# Shaping a nanobody against a Rhizobium DUF1902 protein

The starting design is a nanobody (VHH) that sits across a helix and a strand of its target, a DUF1902 domain-containing protein from Rhizobium. All structures and effects here come from computation, not experiment.

Target sequence: MTTIKRYQVEQHTACDGWTNTWTEEEGGETTLQTFSSRAEAMAALTEFLEDLRVAVEAGDMAETYHRADFRVRAVRSRAGVEA

Starting nanobody: QVQLVESGGGLVQAEGSLRLSCLVSGDTLGYLSMGWYRQAPGKQREFVARIFVDDSTNYADSVRGRFTISKDNSKKTLYLQMGSLQPEDTAVYYCRLRSFTTYWGQGTQVTVSS

Folding the sequences together gives this model.
């Protein structure tokens, strides 16, 4: 089985510990979201935390998350075959 | 179940304008931001513009001053007004809605001829 190194953002959860809670939906297909580099994953986490901060400040969301609840980790993923 | 459907793409002459629309259906309670991304052949999908829940906006440097992102919450529609179009803007444009799940539309083709 061919695998490639990818990166994901993980959230600390009470029940399952560190897990990737980020998914991606396109054309009805739902997959876990991963990134091709650590830099890309870190940028996505920064963007997500900025989105959260704006939502909390606007009163749309209670303050229930902060930076320490998230981390970037390398994972091995199945190499996709693009036809 | 969130669905995003883009429209408004097409063929336009350089220096022309287009307005893209993205109709959002399904329950979006608690979404964090919406945006537009684009992908030219042989390239990675790249950020174009993002609008936050407080209506503040962020743009890629390559489009700042030429493109305007906006939304109409009553119509559940996201817009991208594109002006001063150049051949380099040719791409498939995707609507994105961000929560813990990232939702993508099917894309709409924009082609700018010189």
């Amino acid at each position: 089985m061919t695998t490639i190194k990818r990166y994901q953002v993980e959230q600390h959860t009470a029940c399952d510990g560190w897990t990737n809670t980020w998914t991606e939906e396109e054309g009805g297909e739902t997959t876990l979201q991963t990134f091709s580099s650590r830099a890309e994953a870190m940028a996505a986490l920064t963007e997500f935390l900025e989105d959260l901060r704006v939502a909390v400040e606007a009163g749309d969301m209670a303050e229930t998350y902060h930076r320490a609840d998230f981390r970037v980790r390398a994972v091995r993923s199945r190499a996709g075959v693009e036809a | 179940q969130v669905q995003l459907v883009e429209s408004g793409g097409g063929l336009v002459q350089a220096e022309g304008s287009l307005r893209l629309s993205c109709l959002v259906s399904g329950d979006t309670l608690g979404y964090l931001s919406m945006g537009w991304y684009r992908q030219a052949p042989g390239k990675q999908r790249e950020f174009v513009a993002r609008i936050f829940v407080d209506d503040s906006t962020n743009y890629a440097d390559s489009v700042r001053g030429r493109f305007t992102i906006s939304k109409d919450n009553s119509k559940k529609t996201l817009y991208l007004q594109m002006g001063s179009l150049q051949p380099e803007d040719t791409a498939v444009y995707y609507c994105r809605l961000r929560s813990f799940t990232t939702y993508w539309g099917q894309g709409t083709q924009v082609t700018v001829s010189s």

Numbering runs sequentially along each chain, without an antibody scheme. Residues belong to the nanobody unless marked as the target's.

Arg50, Arg96 and Arg98 form salt bridges with the target's acidic helix, while Leu32 and Phe100 pack against target Phe48. Thr102 and Trp104 pair backbone to backbone with the target strand. Each trial is compared with the parent, the best design so far.

## Trial 1: Leu32Tyr+Arg96Thr

Problem: Is predicted binding gained or reduced with Leu32Tyr+Arg96Thr?

Solution: Greatly reduced, and no reliable pose emerges. In the parent, CDR1's Leu32 nestles against target Phe48, Asp51, Leu52 and Met61, and CDR3's Arg96 pairs with target Glu47. Tyrosine may crowd the first site, while threonine removes the charge at the second.

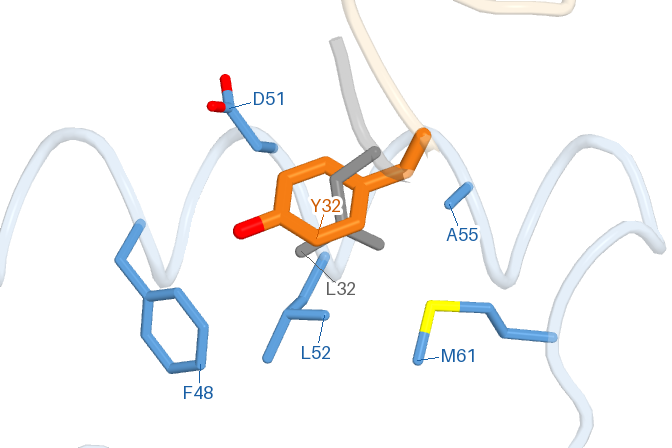
Leu32Tyr near target Phe48, Leu52 and Met61, with the old side chain gray, the new one orange and target residues blue. Dashes in these pictures mark polar contacts in a single prediction; the description keeps to bonds found in a majority of the models.

## Trial 2: Asp54Gly+Thr102Leu

Problem: Good or bad for predicted binding: Asp54Gly+Thr102Leu?

Solution: Bad. Leu102 keeps the backbone hydrogen bonds and adds packing against target Gln33. In CDR2, however, glycine gives up Asp54's contact with target Val54, and Arg50 loses its bridge to target Glu50. These losses may outweigh the gain.

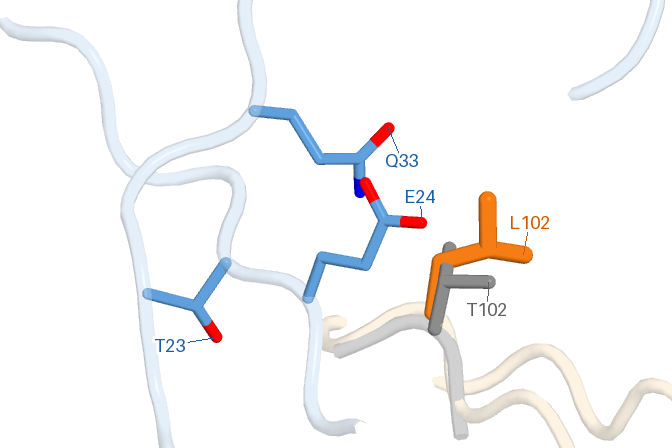
Thr102Leu beside target Thr23, Glu24 and Gln33.

## Trial 3: Phe52Arg+Asp54Met+Thr102His

Problem: Is the interaction likely to be reinforced by Phe52Arg+Asp54Met+Thr102His?

Solution: No, likely undermined severely, with no convincing pose. Phe52 and Asp54 both rest on target Val54 in the parent, and Thr102 lies along the strand. Arginine may suit the nearby acids yet sit poorly on valine, but no single mutation can be blamed.

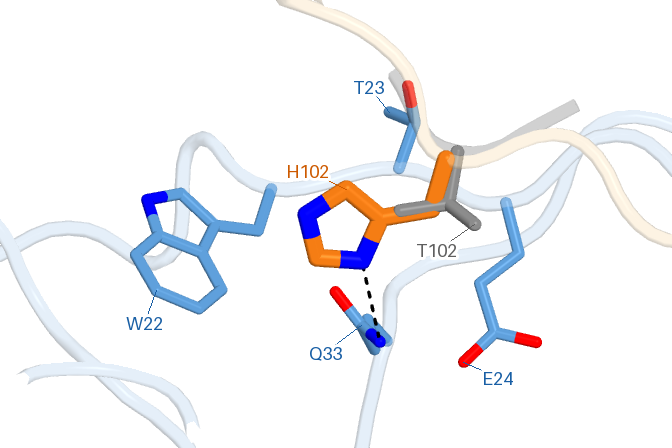
Thr102His near target Trp22, Thr23, Glu24 and Gln33.

## Trial 4: Ser99Arg+Phe100Ala+Tyr103Val

Problem: With Ser99Arg+Phe100Ala+Tyr103Val, is modelled binding tightened or loosened?

Solution: Much loosened, by the look of it, and the placement becomes uncertain. CDR3 loses the Phe100 ring from target Phe48 and Tyr65, and the Tyr103 ring from target Glu25. A charge also arrives where Ser99 grazes target Phe48, plausibly a poor match for that oily surface.

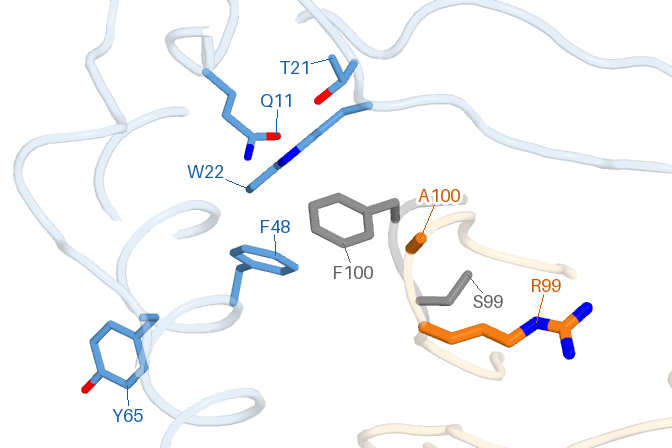
Phe100Ala and Ser99Arg near target Trp22, Phe48 and Tyr65.

## Trial 5: Asp54Thr+Phe100Val+Thr101Tyr

Problem: Characterise the predicted effect of Asp54Thr+Phe100Val+Thr101Tyr on binding.

Solution: Strongly unfavourable, leaving no dependable pose. Valine is hydrophobic but may be too short to replace Phe100 among the target's aromatics. The changes to Thr101, which hydrogen-bonds to target Thr23, and to Asp54, beside target Val54, could also contribute.

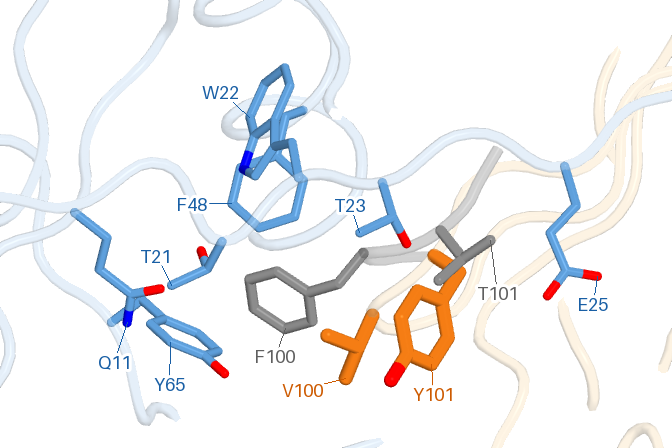
Phe100Val and Thr101Tyr near target Thr23, Phe48 and Tyr65.

## Trial 6: Arg96Leu+Ser99Asn

Problem: Is predicted binding gained or reduced with Arg96Leu+Ser99Asn?

Solution: Reduced, and the nanobody finds no clear placement. Leucine cannot reproduce Arg96's salt bridge to target Glu47, and asparagine puts a polar amide beside target Phe48. The lost charge is a reasonable suspect, though this pair does not isolate it.

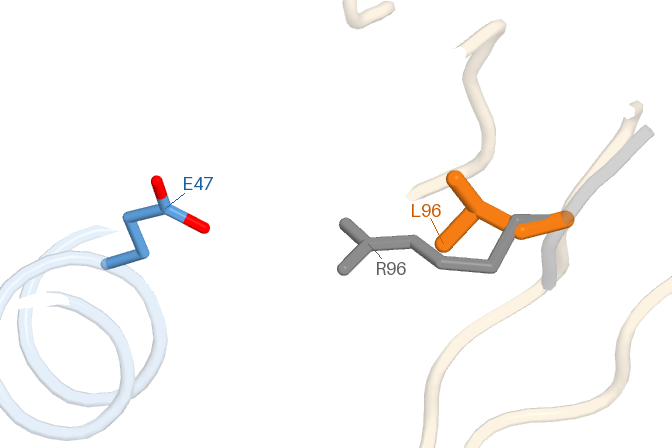
Arg96Leu beside target Glu47.

## Trial 7: Phe52Val

Problem: Good or bad for predicted binding: Phe52Val?

Solution: Good, and this becomes the parent. Valine still packs against target Asp51 and Val54 but no longer reaches target Glu50. Arg98 trades its bridge to target Glu47 for contacts with target Trp22 and Gln33, while Tyr37 and Arg50 each lose a polar contact. A compact side chain may seat better on the helix, though the contacts alone do not explain the gain.

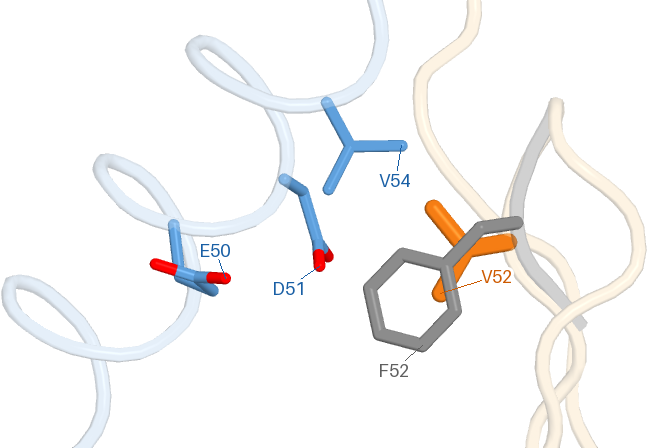
Phe52Val against target Glu50, Asp51 and Val54.

## Trial 8: Ser56Phe+Ser99Phe

Problem: Is the interaction likely to be reinforced by Ser56Phe+Ser99Phe?

Solution: Yes, likely reinforced, and both mutations are carried forward. Neither serine makes much contact. Now Phe56 in CDR2 covers target Val54, and Phe99 in CDR3 lies against target Phe48 and Met61. Burying this hydrophobic surface probably helps, even though Asp54 ends up near the like charge of target Asp60. The two rings' contributions cannot be separated.

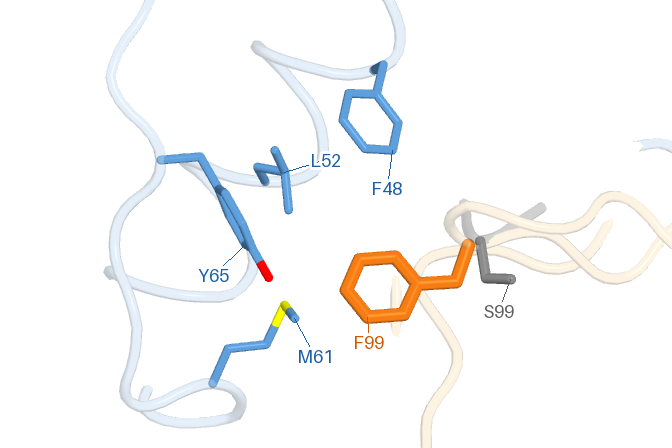
Ser99Phe among target Phe48, Leu52, Met61 and Tyr65.

## Trial 9: Arg50Ser+Phe99Tyr

Problem: With Arg50Ser+Phe99Tyr, is modelled binding tightened or loosened?

Solution: Sharply loosened, it seems, with no trustworthy pose. Serine has neither the reach nor the charge for Arg50's bridges to target Glu47 and Asp51. Tyrosine brings a hydroxyl to the nonpolar patch at target Phe48 and Met61. Either could be costly.

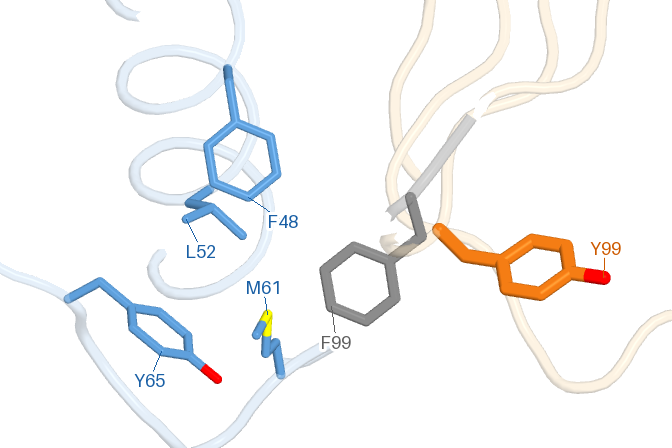
Phe99Tyr near target Phe48, Leu52, Met61 and Tyr65.

## Trial 10: Gly30Asp

Problem: Characterise the predicted effect of Gly30Asp on binding.

Solution: Neutral: binding is essentially unaltered, and the parent stays. Neither residue at this CDR1 position touches the target consistently, which probably explains how an added acid is tolerated against so acidic a partner.

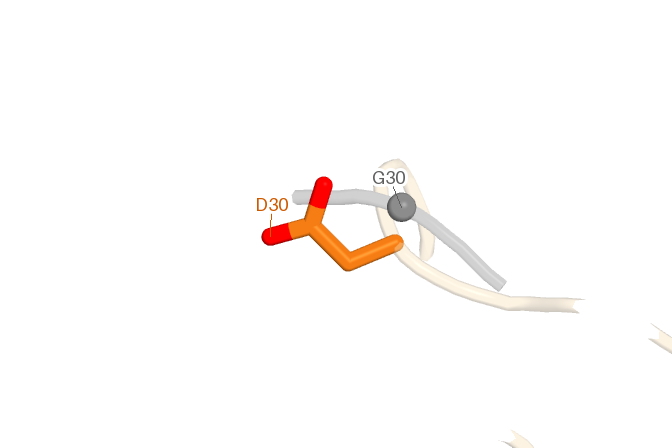
Gly30Asp, with no target residue close enough to be drawn.

## Trial 11: Arg96Lys+Tyr103Lys

Problem: Is predicted binding gained or reduced with Arg96Lys+Tyr103Lys?

Solution: Neither; it is about the same, so the parent is retained. Lys96 does not sustain the bridge to target Glu47, while Lys103 keeps tyrosine's packing against target Glu25 and adds a salt bridge to it. The changes may cancel, or a positive charge at 96 may be useful even without direct pairing.

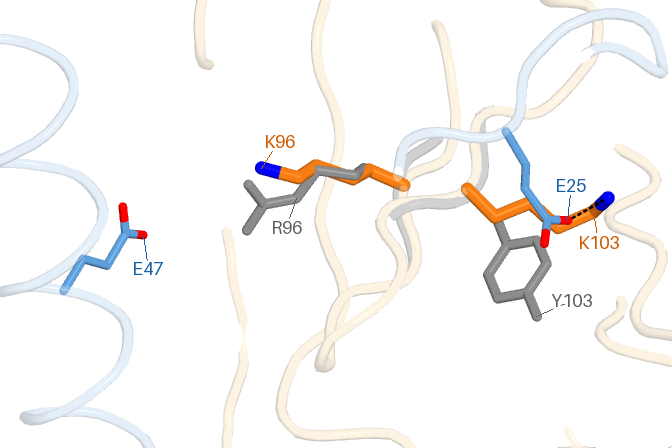
Arg96Lys and Tyr103Lys with target Glu47 and Glu25.

## Trial 12: Thr102Asn+Tyr103Ala

Problem: Good or bad for predicted binding: Thr102Asn+Tyr103Ala?

Solution: Very bad. Asn102 preserves the backbone pairing and adds a hydrogen bond to target Glu24, but Ala103 only brushes target Glu25, where tyrosine packs. Arg96 also loses its bridge to target Glu47. The new bond apparently cannot make up for these losses.

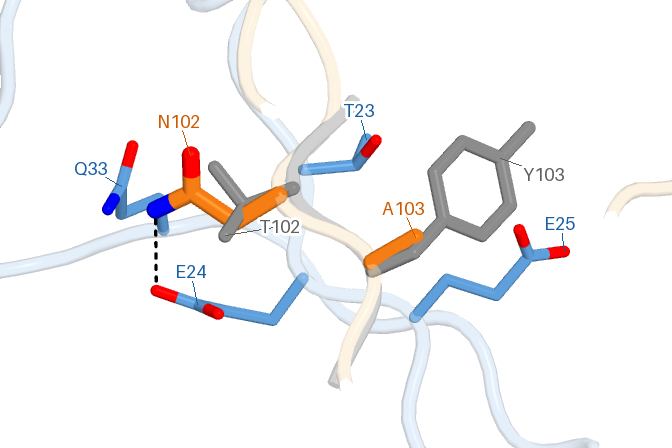
Thr102Asn and Tyr103Ala along target Thr23, Glu24 and Glu25.

## Trial 13: Leu29Ser+Gly30Asp+Tyr103Asn

Problem: Is the interaction likely to be reinforced by Leu29Ser+Gly30Asp+Tyr103Asn?

Solution: Yes, likely reinforced, and all three mutations enter the parent. Asn103 replaces tyrosine's packing with a hydrogen bond to target Glu25. Ser33 and Tyr37 regain hydrogen bonds to target Asp51 and Glu47, although Arg50 loses its bridge to the latter. Positions 29 and 30 stay off the interface, and Gly30Asp alone is neutral. That suggests Asn103 matters, but an indirect effect through CDR1 remains possible.

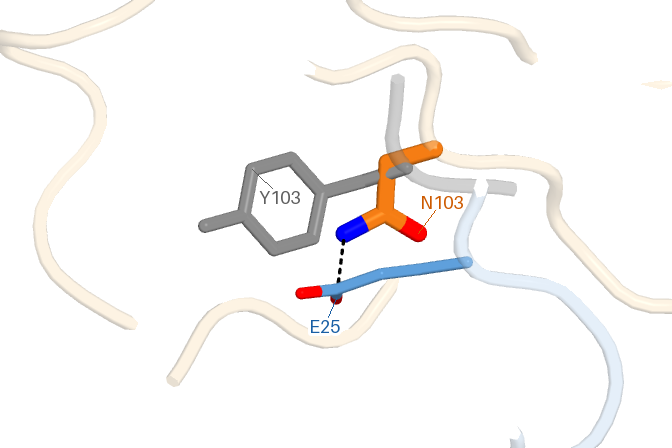
Tyr103Asn beside target Glu25.

## Trial 14: Val52Leu

Problem: With Val52Leu, is modelled binding tightened or loosened?

Solution: Loosened, by the look of it. Leucine touches the same target residues, Asp51 and Val54, but the hydrogen bonds from Ser33 and Tyr37 disappear. Like phenylalanine, it may be too bulky for the best fit against the helix.

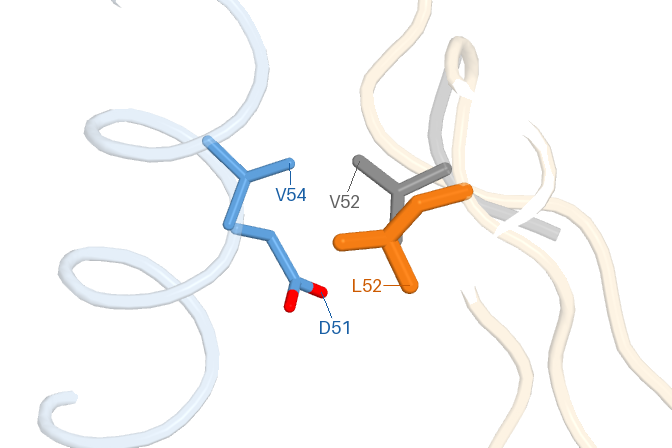
Val52Leu against target Asp51 and Val54.

## Trial 15: Phe100Tyr

Problem: Characterise the predicted effect of Phe100Tyr on binding.

Solution: Unfavourable: binding suffers. The ring still meets target Thr21, Trp22 and Phe48 but loses target Tyr65. Further along, framework residues Arg45 and Trp104 let go of target Glu26, and Trp104 loses its backbone bond to target Glu25. The added hydroxyl may shift the ring and disturb the strand pairing.

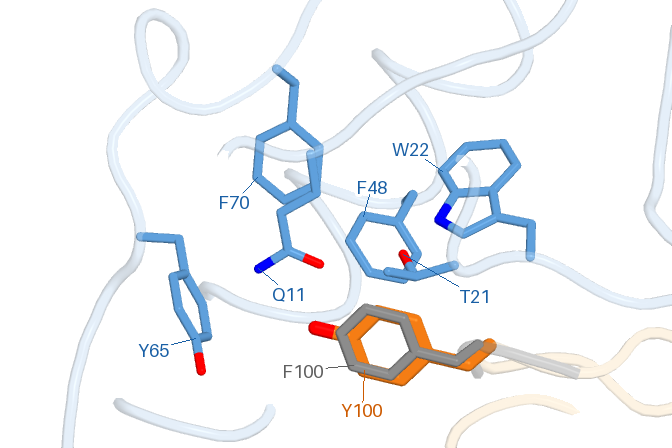
Phe100Tyr among target Thr21, Trp22, Phe48 and Tyr65.

## Trial 16: Leu32Ile+Phe99Tyr+Thr102Ile

Problem: Is predicted binding gained or reduced with Leu32Ile+Phe99Tyr+Thr102Ile?

Solution: Greatly reduced. Ile32 loses target Met61, Tyr99 loses target Phe48 and Leu52, and Ile102 cannot keep threonine's hydrogen bond to target Gln33. Ser33, Tyr37 and Arg50 also shed polar contacts. The hydrophobic patch seems sensitive to small changes in shape and polarity, though the blame cannot be divided.

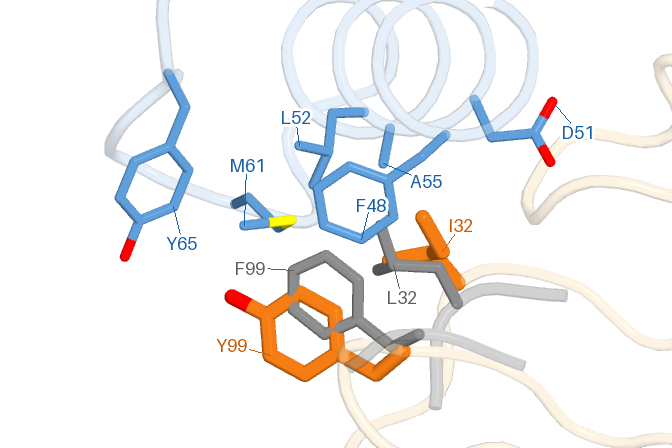
Leu32Ile and Phe99Tyr near target Phe48, Leu52 and Met61.

## Trial 17: Arg96Ala

Problem: Good or bad for predicted binding: Arg96Ala?

Solution: Very bad, and no credible pose remains. Alanine removes the bridge to target Glu47, and this time the position changes alone. Lysine is the only replacement in a variant that holds level, so a long, positive side chain appears important here.

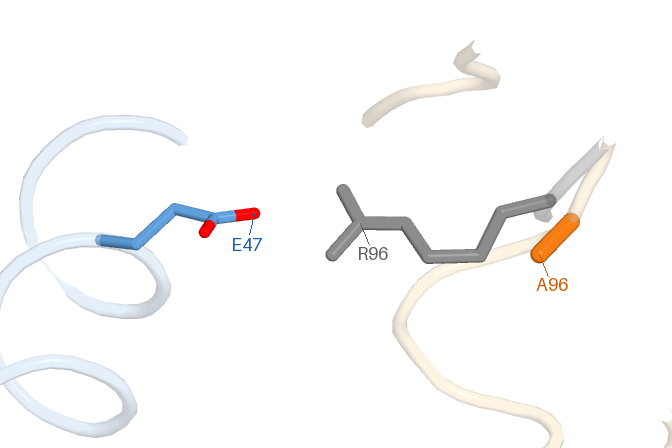
Arg96Ala beside target Glu47, with the variant laid onto the parent's pose.

## What this target wants

The best design comes from trial 13 and carries Leu29Ser+Gly30Asp+Phe52Val+Ser56Phe+Ser99Phe+Tyr103Asn. It is predicted to bind far better than the start, with a confidently modelled interface.

Final nanobody: QVQLVESGGGLVQAEGSLRLSCLVSGDTSDYLSMGWYRQAPGKQREFVARIVVDDFTNYADSVRGRFTISKDNSKKTLYLQMGSLQPEDTAVYYCRLRFFTTNWGQGTQVTVSS

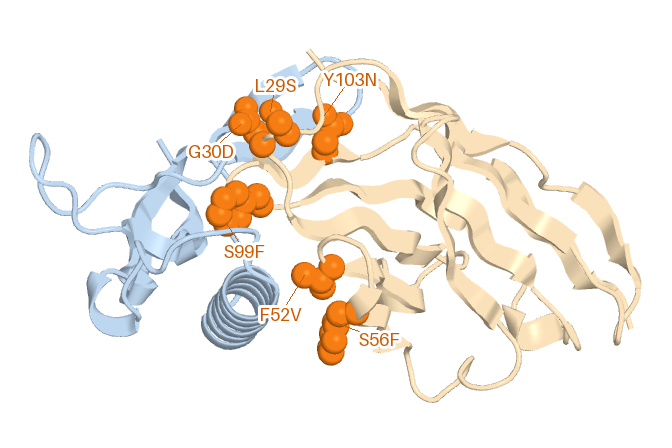
The final complex, with the target pale blue, the nanobody pale orange and side chains that differ from the start as orange spheres.

The predictions favour positive charge facing the target's helical acids, Glu47, Glu50 and Asp51. Arg50, Arg96 and Arg98 supply it, with the clearest evidence for Arg96. They also favour close hydrophobic packing: Leu32, Phe99 and Phe100 around target Phe48, Leu52, Met61 and Tyr65, and a compact Val52 with Phe56 over target Val54.

Along the target strand, the favoured design keeps the backbone pairing of Phe100, Thr102 and Trp104, and offers target Glu25 a hydrogen-bond donor, Asn103.

The predictions argue against neutralising position 96, enlarging Val52 or adding a hydroxyl to Phe100. Less certainly, since other mutations accompany them, they disfavour removing Arg50, replacing Leu32 or Thr102, shrinking Phe100, placing polar groups at 99, or leaving only a small nonpolar side chain at 103.